# Designing a minibinder for Devosia peptide methionine sulfoxide reductase

Target, peptide methionine sulfoxide reductase from Devosia: MTISLDVSPVAVWTILTSWPRGYFTARYQGRRYGVTNTAHANGKSFKLYAEELGGSDRISLNIYRPPSSMEPALKPCEMPVDKVTAFVAGAAVE

Starting binder: QKKLILVIIGPIEEIKEVEEFLRRVFKDGEALYKAILEIIEKVREKSPKGGEYVVVFIIRADEKKGKYRVDAIVANKGKLEVTEKYHFEVPIQ

Predicted structure:
């Protein structure tokens, strides 16, 4: 048994799997984002891209399940991991 | 903070350990603890014996209405496929 308050790769994967695929909008920290949640490899990989509407903020990450591991691998795209995990944890899908 | 993520990876062998953790983290939220524990018991009852699962709770404080708003996402740990979702609201005490 594991109990955690951290936004781990498992939590990120679980949240992204629960979100709509394709394009949708979300609110995060009082700002709106256009979000694209794209599944690949028969659901073994996701690409999330979000862009602040009317602003300059961006979120970009890949997450996938390695063949030899049940733990997802979270790969932020040239930004801090805390930035992408905070977005996934904090965003409210509209 | 207004939003919190709680991640529980089963199997959960002792519900008392979970309860003690929740009471330590959410000092003023008995209705919240009880509601979370009810979801955990449902997940345990529906899980195969010795089965592993993930439950992600997204807990938001809605101060204007004096409520916590909670979404729970349940997944099979082996495949990490979402199997159930719950939404509930409880009063902030």
């Amino acid at each position: 048994m594991t109990i955690s308050l951290d936004v781990s790769p498992v939590a990120v994967w679980t949240i992204l799997t629960s979100w709509p695929r394709g394009y949708f909008t979300a609110r995060y920290q009082g700002r709106r984002y256009g979000v694209t949640n794209t599944a690949h490899a028969n659901g073994k990989s996701f690409k999330l891209y979000a862009e602040e509407l009317g602003g300059s903020d961006r979120i970009s990450l890949n997450i996938y399940r390695p063949p030899s591991s049940m733990e997802p691998a979270l790969k932020p795209c040239e930004m801090p991991v805390d930035k992408v995990t905070a977005f996934v944890a904090g965003a409210a899908v509209e | 903070q207004k939003k919190l993520i709680l991640v529980i990876i089963g199997p959960i062998e002792e519900i008392k350990e979970v309860e003690e953790f929740l009471r330590r983290v959410f000092k003023d939220g008995e209705a919240l603890y009880k509601a979370i524990l009810e979801i955990i018991e449902k997940v345990r009852e529906k899980s195969p014996k010795g089965g592993e699962y993930v439950v992600v709770f997204i807990i938001r404080a809605d101060e204007k209405k004096g409520k916590y708003r909670v979404d729970a996402i349940v997944a099979n740990k082996g495949k990490l496929e979402v199997t159930e979702k719950y939404h509930f609201e409880v009063p902030i005490q």

All structures and binding effects described here are computed predictions, and none has been measured.

## Round 1: Pro11 to Val and Val56 to Ala

How is predicted binding affected by mutating the binder's Pro11 to Val and Val56 to Ala? Negatively, so the starting design remains the template, the best design so far.

Val56, on the binder's second strand, rests against Ala11, Thr14 and Ile15 of a target helix, whereas the shorter Ala only grazes Thr14. Loop position 11 brushes target Met1 as either Pro or Val. Elsewhere, binder Ile9 loses its packing with target Thr2, and binder Val18 with target Ile3. Lost helix contact is a likely cause, though the mutations are not separated here.

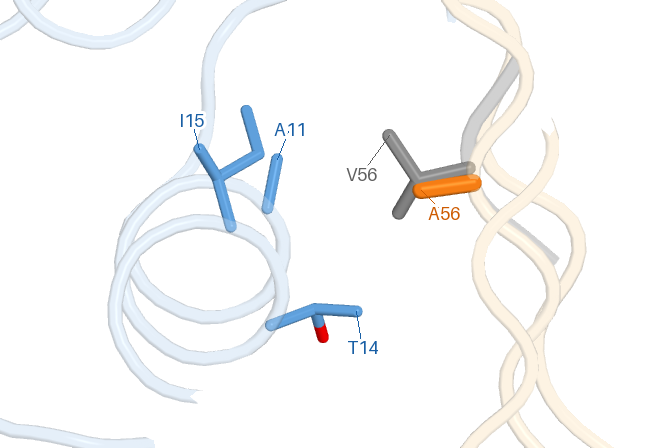
Val56 to Ala near target Ala11, Thr14 and Ile15, with the old side chain gray, the new one orange and target residues blue. Here and below, any dashes link polar atoms that lie close in one sampled model; a bond that most other predictions lack is treated as absent in the text.

## Round 2: Val18 to Ile

Is the Val18 to Ile variant predicted to bind less or more avidly than the template? More avidly, and it becomes the new template.

Position 18 lies in the binder's first helix and touches target Met1 and Ile3 both before and after the mutation. With the partners unchanged, the contacts alone do not explain the gain. Ile is one carbon larger and may fill the space beside these hydrophobic residues more completely.

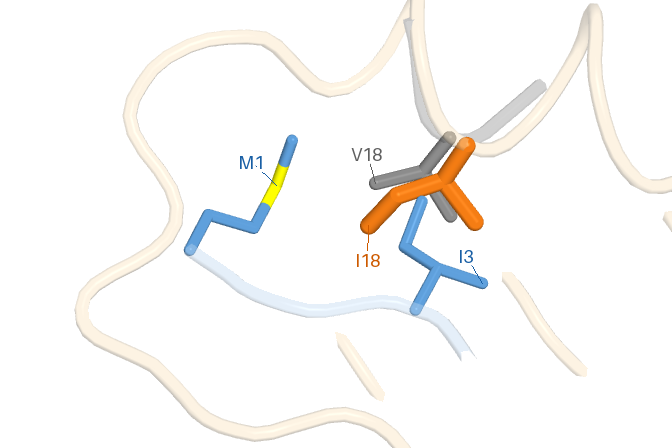
Val18 to Ile beside target Met1 and Ile3.

## Round 3: Val56 to Ala

In which direction, if any, does Val56 to Ala alone move predicted binding? Sharply downward, and the template is kept.

Val56 lies against target Ala11, Thr14 and Ile15, but with Ala the complex cannot be modelled reliably, so its new contacts are unknown. Removing two methyl groups probably leaves a hollow against the target helix. This supports the suspicion that Ala56 contributes to the loss in round 1.

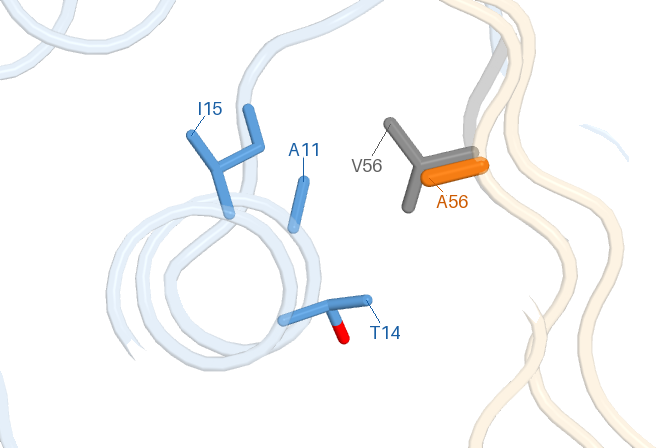
Val56 to Ala with target Ala11, Thr14 and Ile15.

## Round 4: Glu14 to Leu

Is binding modelled as tighter, looser or the same with Glu14 to Leu? Looser, so the mutation is dropped.

In this binder loop, Glu only skims target Met1, while Leu settles against it. Binder Leu6 also gains contact with target Ile3, and binder Arg60 and Lys85 form hydrogen bonds to the backbones of target Ala89 and Ser18, respectively. However, binder Val7 loses its backbone hydrogen bond with target Ser4, and binder Glu17 and Val25 part from target Met1 and Leu5. The disturbed strand pairing may cost more than the new contacts return.

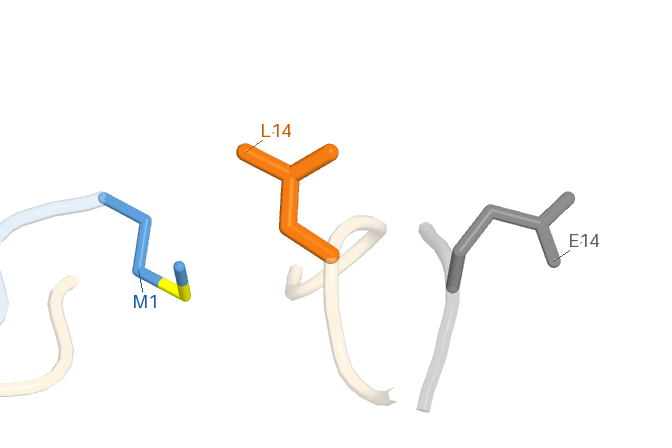
Glu14 to Leu near target Met1, with the old binder laid onto the new pose.

## Round 5: Val7 to Leu and Val54 to Lys

Would Val7 to Leu together with Val54 to Lys be a predicted gain or loss for binding? A large loss, and neither is carried forward.

In the template, binder Val7 pairs through its backbone with target Ser4, and Val54 on the second strand touches target Val10. The variant has no trustworthy modelled placement. Leu favors strands less than Val does, and Lys brings a charge to a hydrophobic contact, so either or both could be responsible.

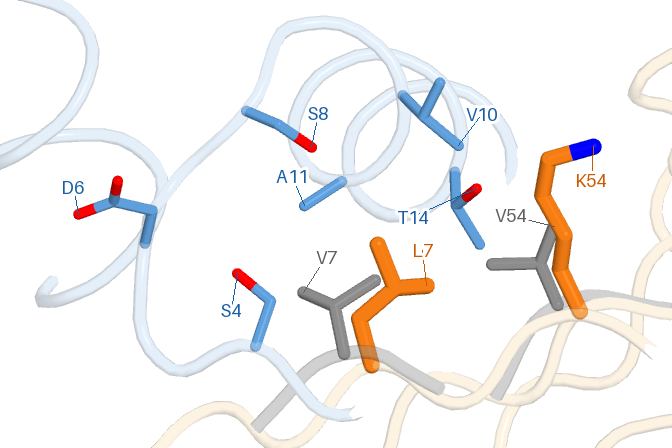
Val7 to Leu and Val54 to Lys near target Ser4, Asp6, Ser8, Val10, Ala11 and Thr14.

## Round 6: Leu4 to Gln and Val7 to Thr

What is the computed outcome of Leu4 to Gln with Val7 to Thr? Improved binding, and both mutations enter the template.

Both sit on the binder's first strand. Gln4 has only slight contact with target Leu5, which Leu4 lay against, and Thr7 preserves the backbone hydrogen bond with target Ser4. Thr keeps Val's branched, strand-friendly shape while adding a hydroxyl, which may suit a polar neighbor. Still, the contacts offer no clear explanation, and neither mutation can be credited alone.

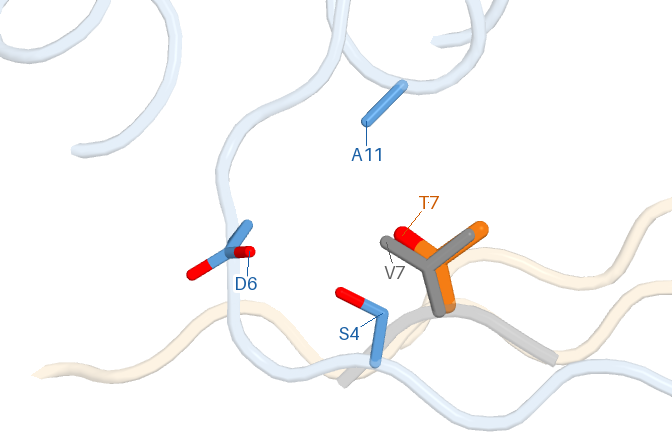
Val7 to Thr near target Ser4, Asp6 and Ala11.

## Round 7: Pro11 to Leu and Phe21 to Tyr

How do Pro11 to Leu and Phe21 to Tyr affect expected binding? Negatively, leaving the template as it is.

Leu11 makes fuller contact with target Met1 than Pro does. In the binder's first helix, however, Phe21 spans target Ile3 and Leu5, and Tyr retains only Leu5. Binder Leu6 and Val25 also lose target Leu5, and binder Glu17 loses target Met1. The added hydroxyl may fit poorly in this hydrophobic patch, although removing a proline could also unsettle the loop.

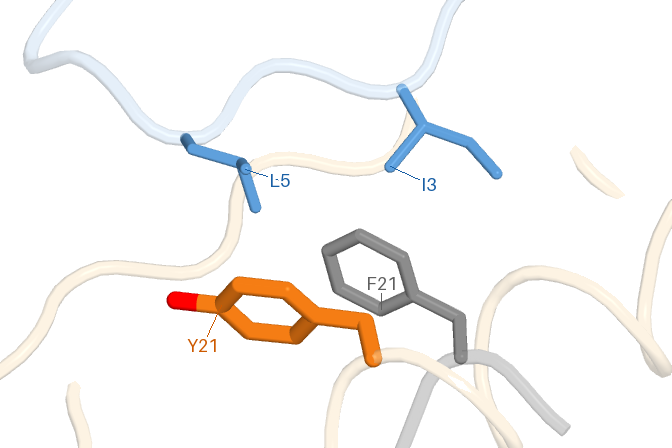
Phe21 to Tyr beside target Ile3 and Leu5.

## Round 8: Leu80 to Lys

Should the Leu80 to Lys variant bind less or more avidly than the template, according to the prediction? Less avidly, so Leu stays.

From a binder loop, Leu80 nestles against target Trp13, Arg65 and Pro72, and its backbone forms a hydrogen bond to Trp13. Lys keeps only the contact with Arg65, bringing two positive charges close together. Binder Gly78 also loses its backbone hydrogen bond to that arginine. Charge repulsion and lost hydrophobic contact probably both contribute.

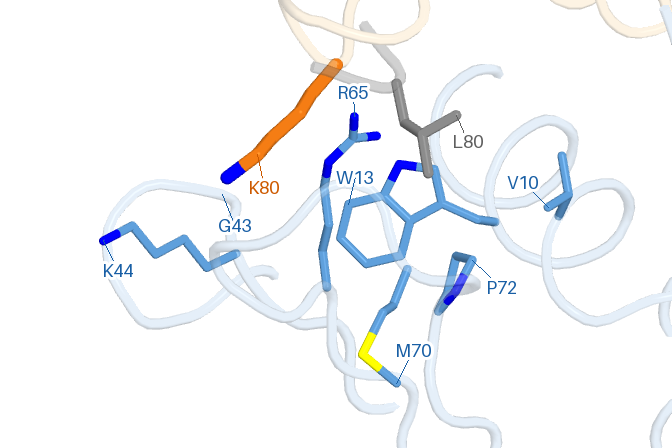
Leu80 to Lys among target Val10, Trp13, Gly43, Lys44, Arg65, Met70 and Pro72.

## Round 9: Ile5 to Val

Which way, if either, does Ile5 to Val shift computed binding? There is no appreciable shift, and the template keeps Ile.

On the binder's first strand, Val reaches target Val7 and Ala89 just as Ile does. Both are branched and hydrophobic, and the extra carbon of Ile appears to add little here.

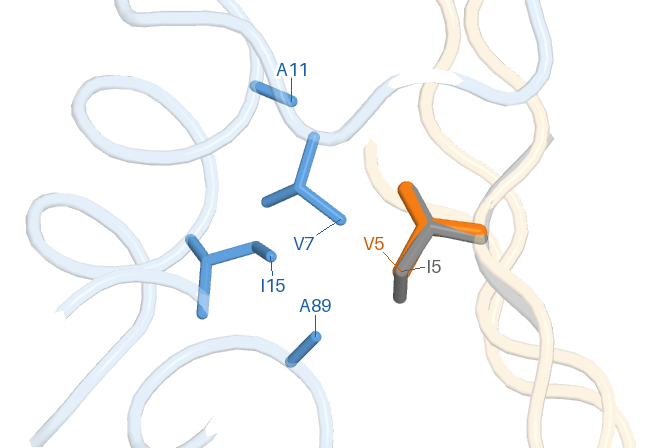
Ile5 to Val near target Val7, Ala11, Ile15 and Ala89.

## Round 10: Ile73 to Thr

What is the predicted verdict on Ile73 to Thr: tighter, looser or the same binding? Much looser, and the mutation is discarded.

Ile73, on the binder's third strand, covers Thr14, Ile15 and Ser18 of the target helix. Thr holds on to Thr14 only. It is branched like Ile but smaller and more polar, so it probably cannot supply the hydrophobic surface that target Ile15 needs.

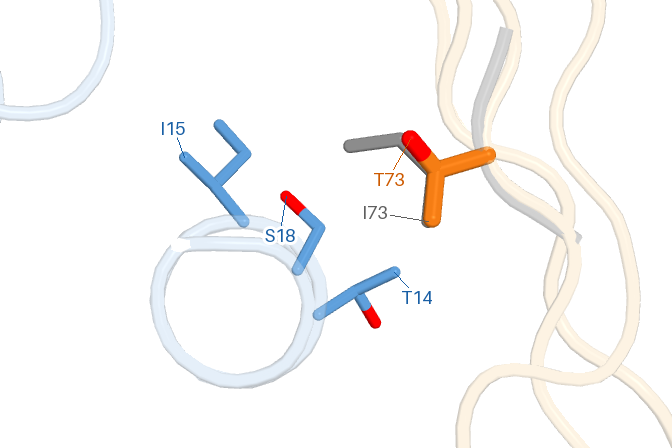
Ile73 to Thr against target Thr14, Ile15 and Ser18.

## Round 11: Lys3 to Asn

Would Lys3 to Asn be a gain or a loss for modelled binding? A gain, and Asn3 joins the template.

Lys3, in the loop before the binder's first strand, leans on target Ala89 and Gly90. Asn gives up Gly90 but stays against Ala89 and forms a hydrogen bond to its backbone. A short amide is less flexible than Lys, and this well-placed bond plausibly accounts for the improvement.

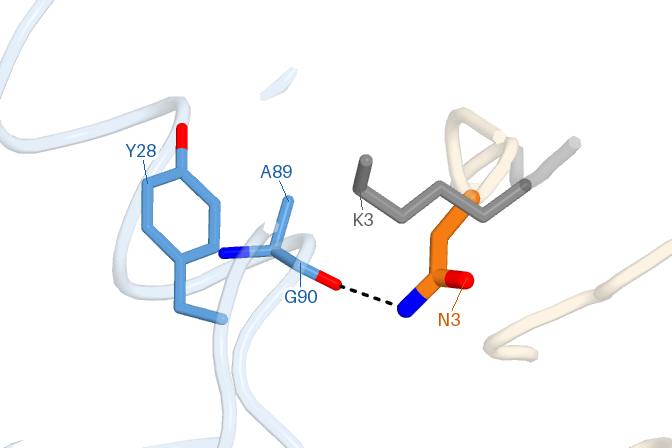
Lys3 to Asn near target Tyr28, Ala89 and Gly90.

## Round 12: Ile5 to Tyr and Ile73 to Met

How would you characterize the predicted outcome of Ile5 to Tyr with Ile73 to Met? Severely impaired binding, so the template stands.

Tyr5 keeps target Ala89 but loses target Val7, while Met73 keeps target Ile15 and Ser18 but loses Thr14. Binder Asn3 loses its hydrogen bond to target Ala89, and binder Leu6 and Ile9 slip away from target Ile3 and Thr2. A bulky ring may displace the first strand, and flexible Met may fit the helix less snugly than Ile. Their shares of the loss are unknown.

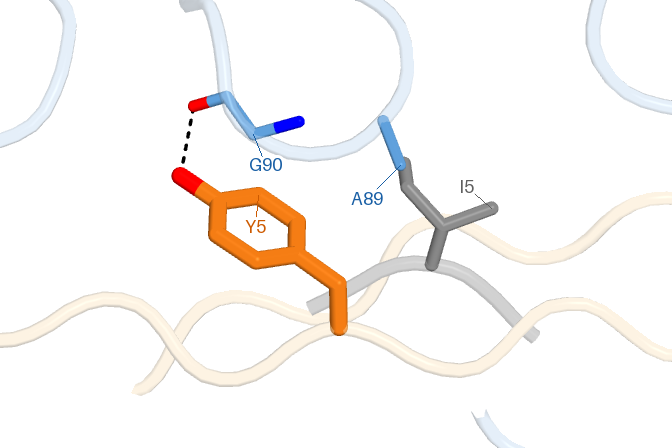
Ile5 to Tyr near target Ala89 and Gly90, with the old binder laid onto the new pose.

## Round 13: Ile8 to Val and Lys79 to Asp

How is computed binding affected by Ile8 to Val and Lys79 to Asp? It isn't, really, and neither mutation is adopted.

On the first strand, Val8 preserves Ile8's contact with target Ile3. Loop residue Asp79 only brushes target Arg65, without the backbone hydrogen bond that Lys79 makes to it. Binder Phe21 also loses target Leu5, and binder Leu80 loses its hydrogen bond to target Trp13. The contacts do not explain the level result, though a more favorable charge near Arg65 might offset these losses.

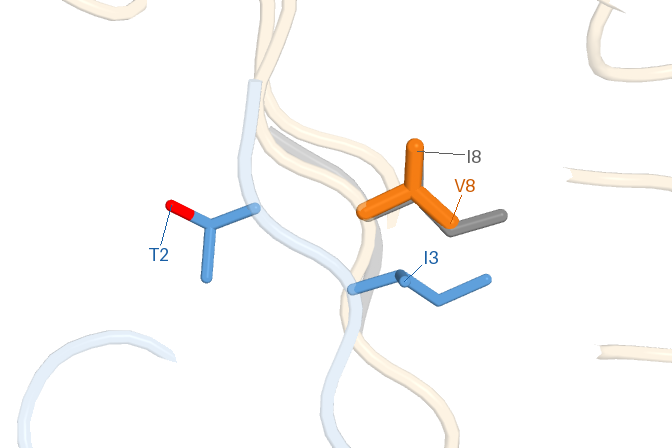
Ile8 to Val beside target Thr2 and Ile3.

## Round 14: Thr7 to Ser and Val56 to Thr

Is a variant with Thr7 to Ser and Val56 to Thr expected to bind less or more avidly than the template? Far less avidly, and both are set aside.

Ser7 retains the backbone hydrogen bond with target Ser4. Thr56, though similar to Val in shape, only grazes target Ala11 and Thr14 and loses Ile15. Binder Leu6 also leaves target Ile3, and binder Lys85 loses its hydrogen bond to target Ser18. Together with round 3, this suggests that position 56 needs hydrophobic bulk, although Ser7 may share the blame.

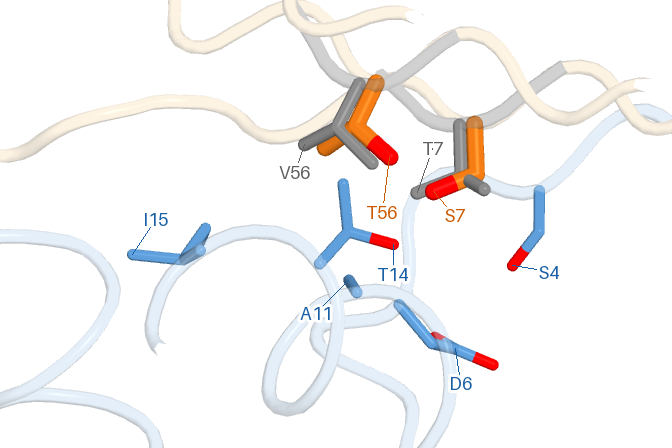
Thr7 to Ser and Val56 to Thr near target Ser4, Asp6, Ala11, Thr14 and Ile15.

## Round 15: Ile73 to Thr

In which direction, if any, does Ile73 to Thr move predicted binding now that the template carries Asn3? Downward, so Ile73 remains.

Here Thr touches target Thr14 and Ser18, which may be why the drop is milder than in round 10. Target Ile15 is lost in both cases, again pointing to the value of a larger hydrophobic side chain.

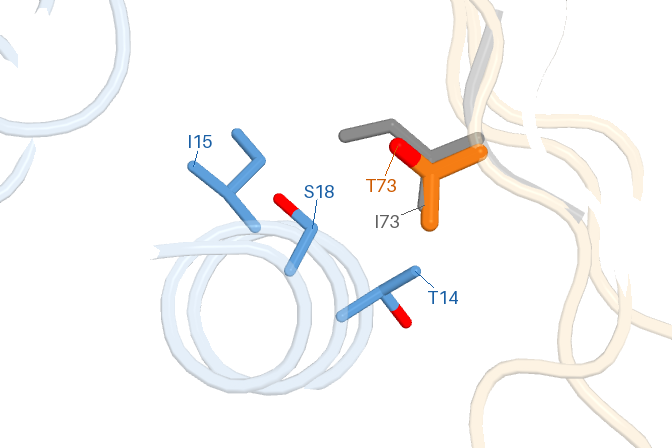
Ile73 to Thr beside target Thr14, Ile15 and Ser18.

## Round 16: Asn3 to Met and Ile8 to Ser

Do Asn3 to Met and Ile8 to Ser give tighter, looser or the same modelled binding? Much looser, and the template is unchanged.

Neither new residue keeps a stable contact, so the links from binder Asn3 to target Ala89 and from binder Ile8 to target Ile3 disappear. Binder Thr7 and Ile9 lose their backbone pairing with target Ser4 and Thr2, and binder Leu6 loses target Leu5. The first strand seems to peel away once both side-chain anchors are gone, but their effects cannot be separated.

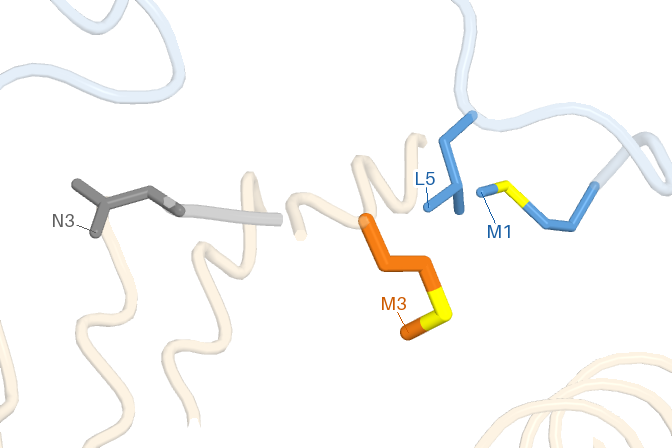
Asn3 to Met with target Met1 and Leu5, the old binder laid onto the new pose.

## The resulting design

The best design overall is the template from round 11, carrying Lys3 to Asn, Leu4 to Gln, Val7 to Thr and Val18 to Ile. It is predicted to bind far better than the starting design, and its interface is modelled with confidence.

Final binder: QKNQILTIIGPIEEIKEIEEFLRRVFKDGEALYKAILEIIEKVREKSPKGGEYVVVFIIRADEKKGKYRVDAIVANKGKLEVTEKYHFEVPIQ

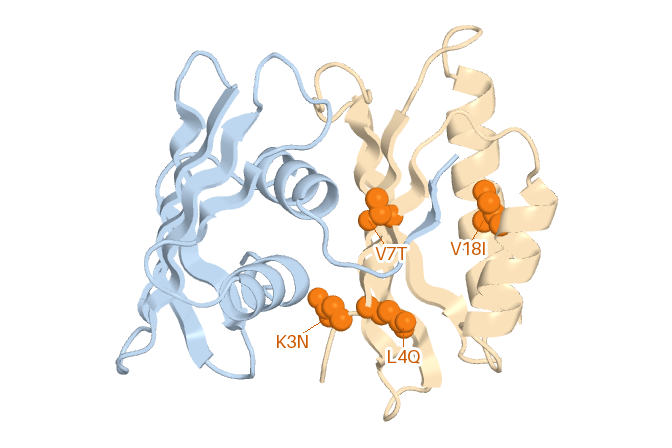
The whole final complex, with the target pale blue, the binder pale orange and side chains that differ from the start shown as orange spheres.

## What this target wants from a binder

The predictions favor a binder strand that pairs through positions 7 and 9 with target Ser4 and Thr2. Thr7 suits this strand in combination with Gln4. Binder Ile8, Ile18 and Phe21 give hydrophobic cover to the target's N-terminal stretch, while Ile or Val at position 5 meets target Val7 and Ala89. At position 3, Asn adds a hydrogen bond to the Ala89 backbone.

Against the target helix, the predictions favor branched hydrophobic residues, especially binder Val56 and Ile73 around target Thr14 and Ile15. Binder Leu80 fits the neighboring patch of target Trp13, Arg65 and Pro72.

They disfavor smaller or polar side chains at positions 56 and 73, and Lys at position 80 beside target Arg65. Tyr at position 5 or 21 and Lys at 54 are also suspect, though each is tested only with another mutation. Extra contact with target Met1 from position 11 or 14 brings no predicted gain when other contacts with the target's N-terminal stretch are lost along the way.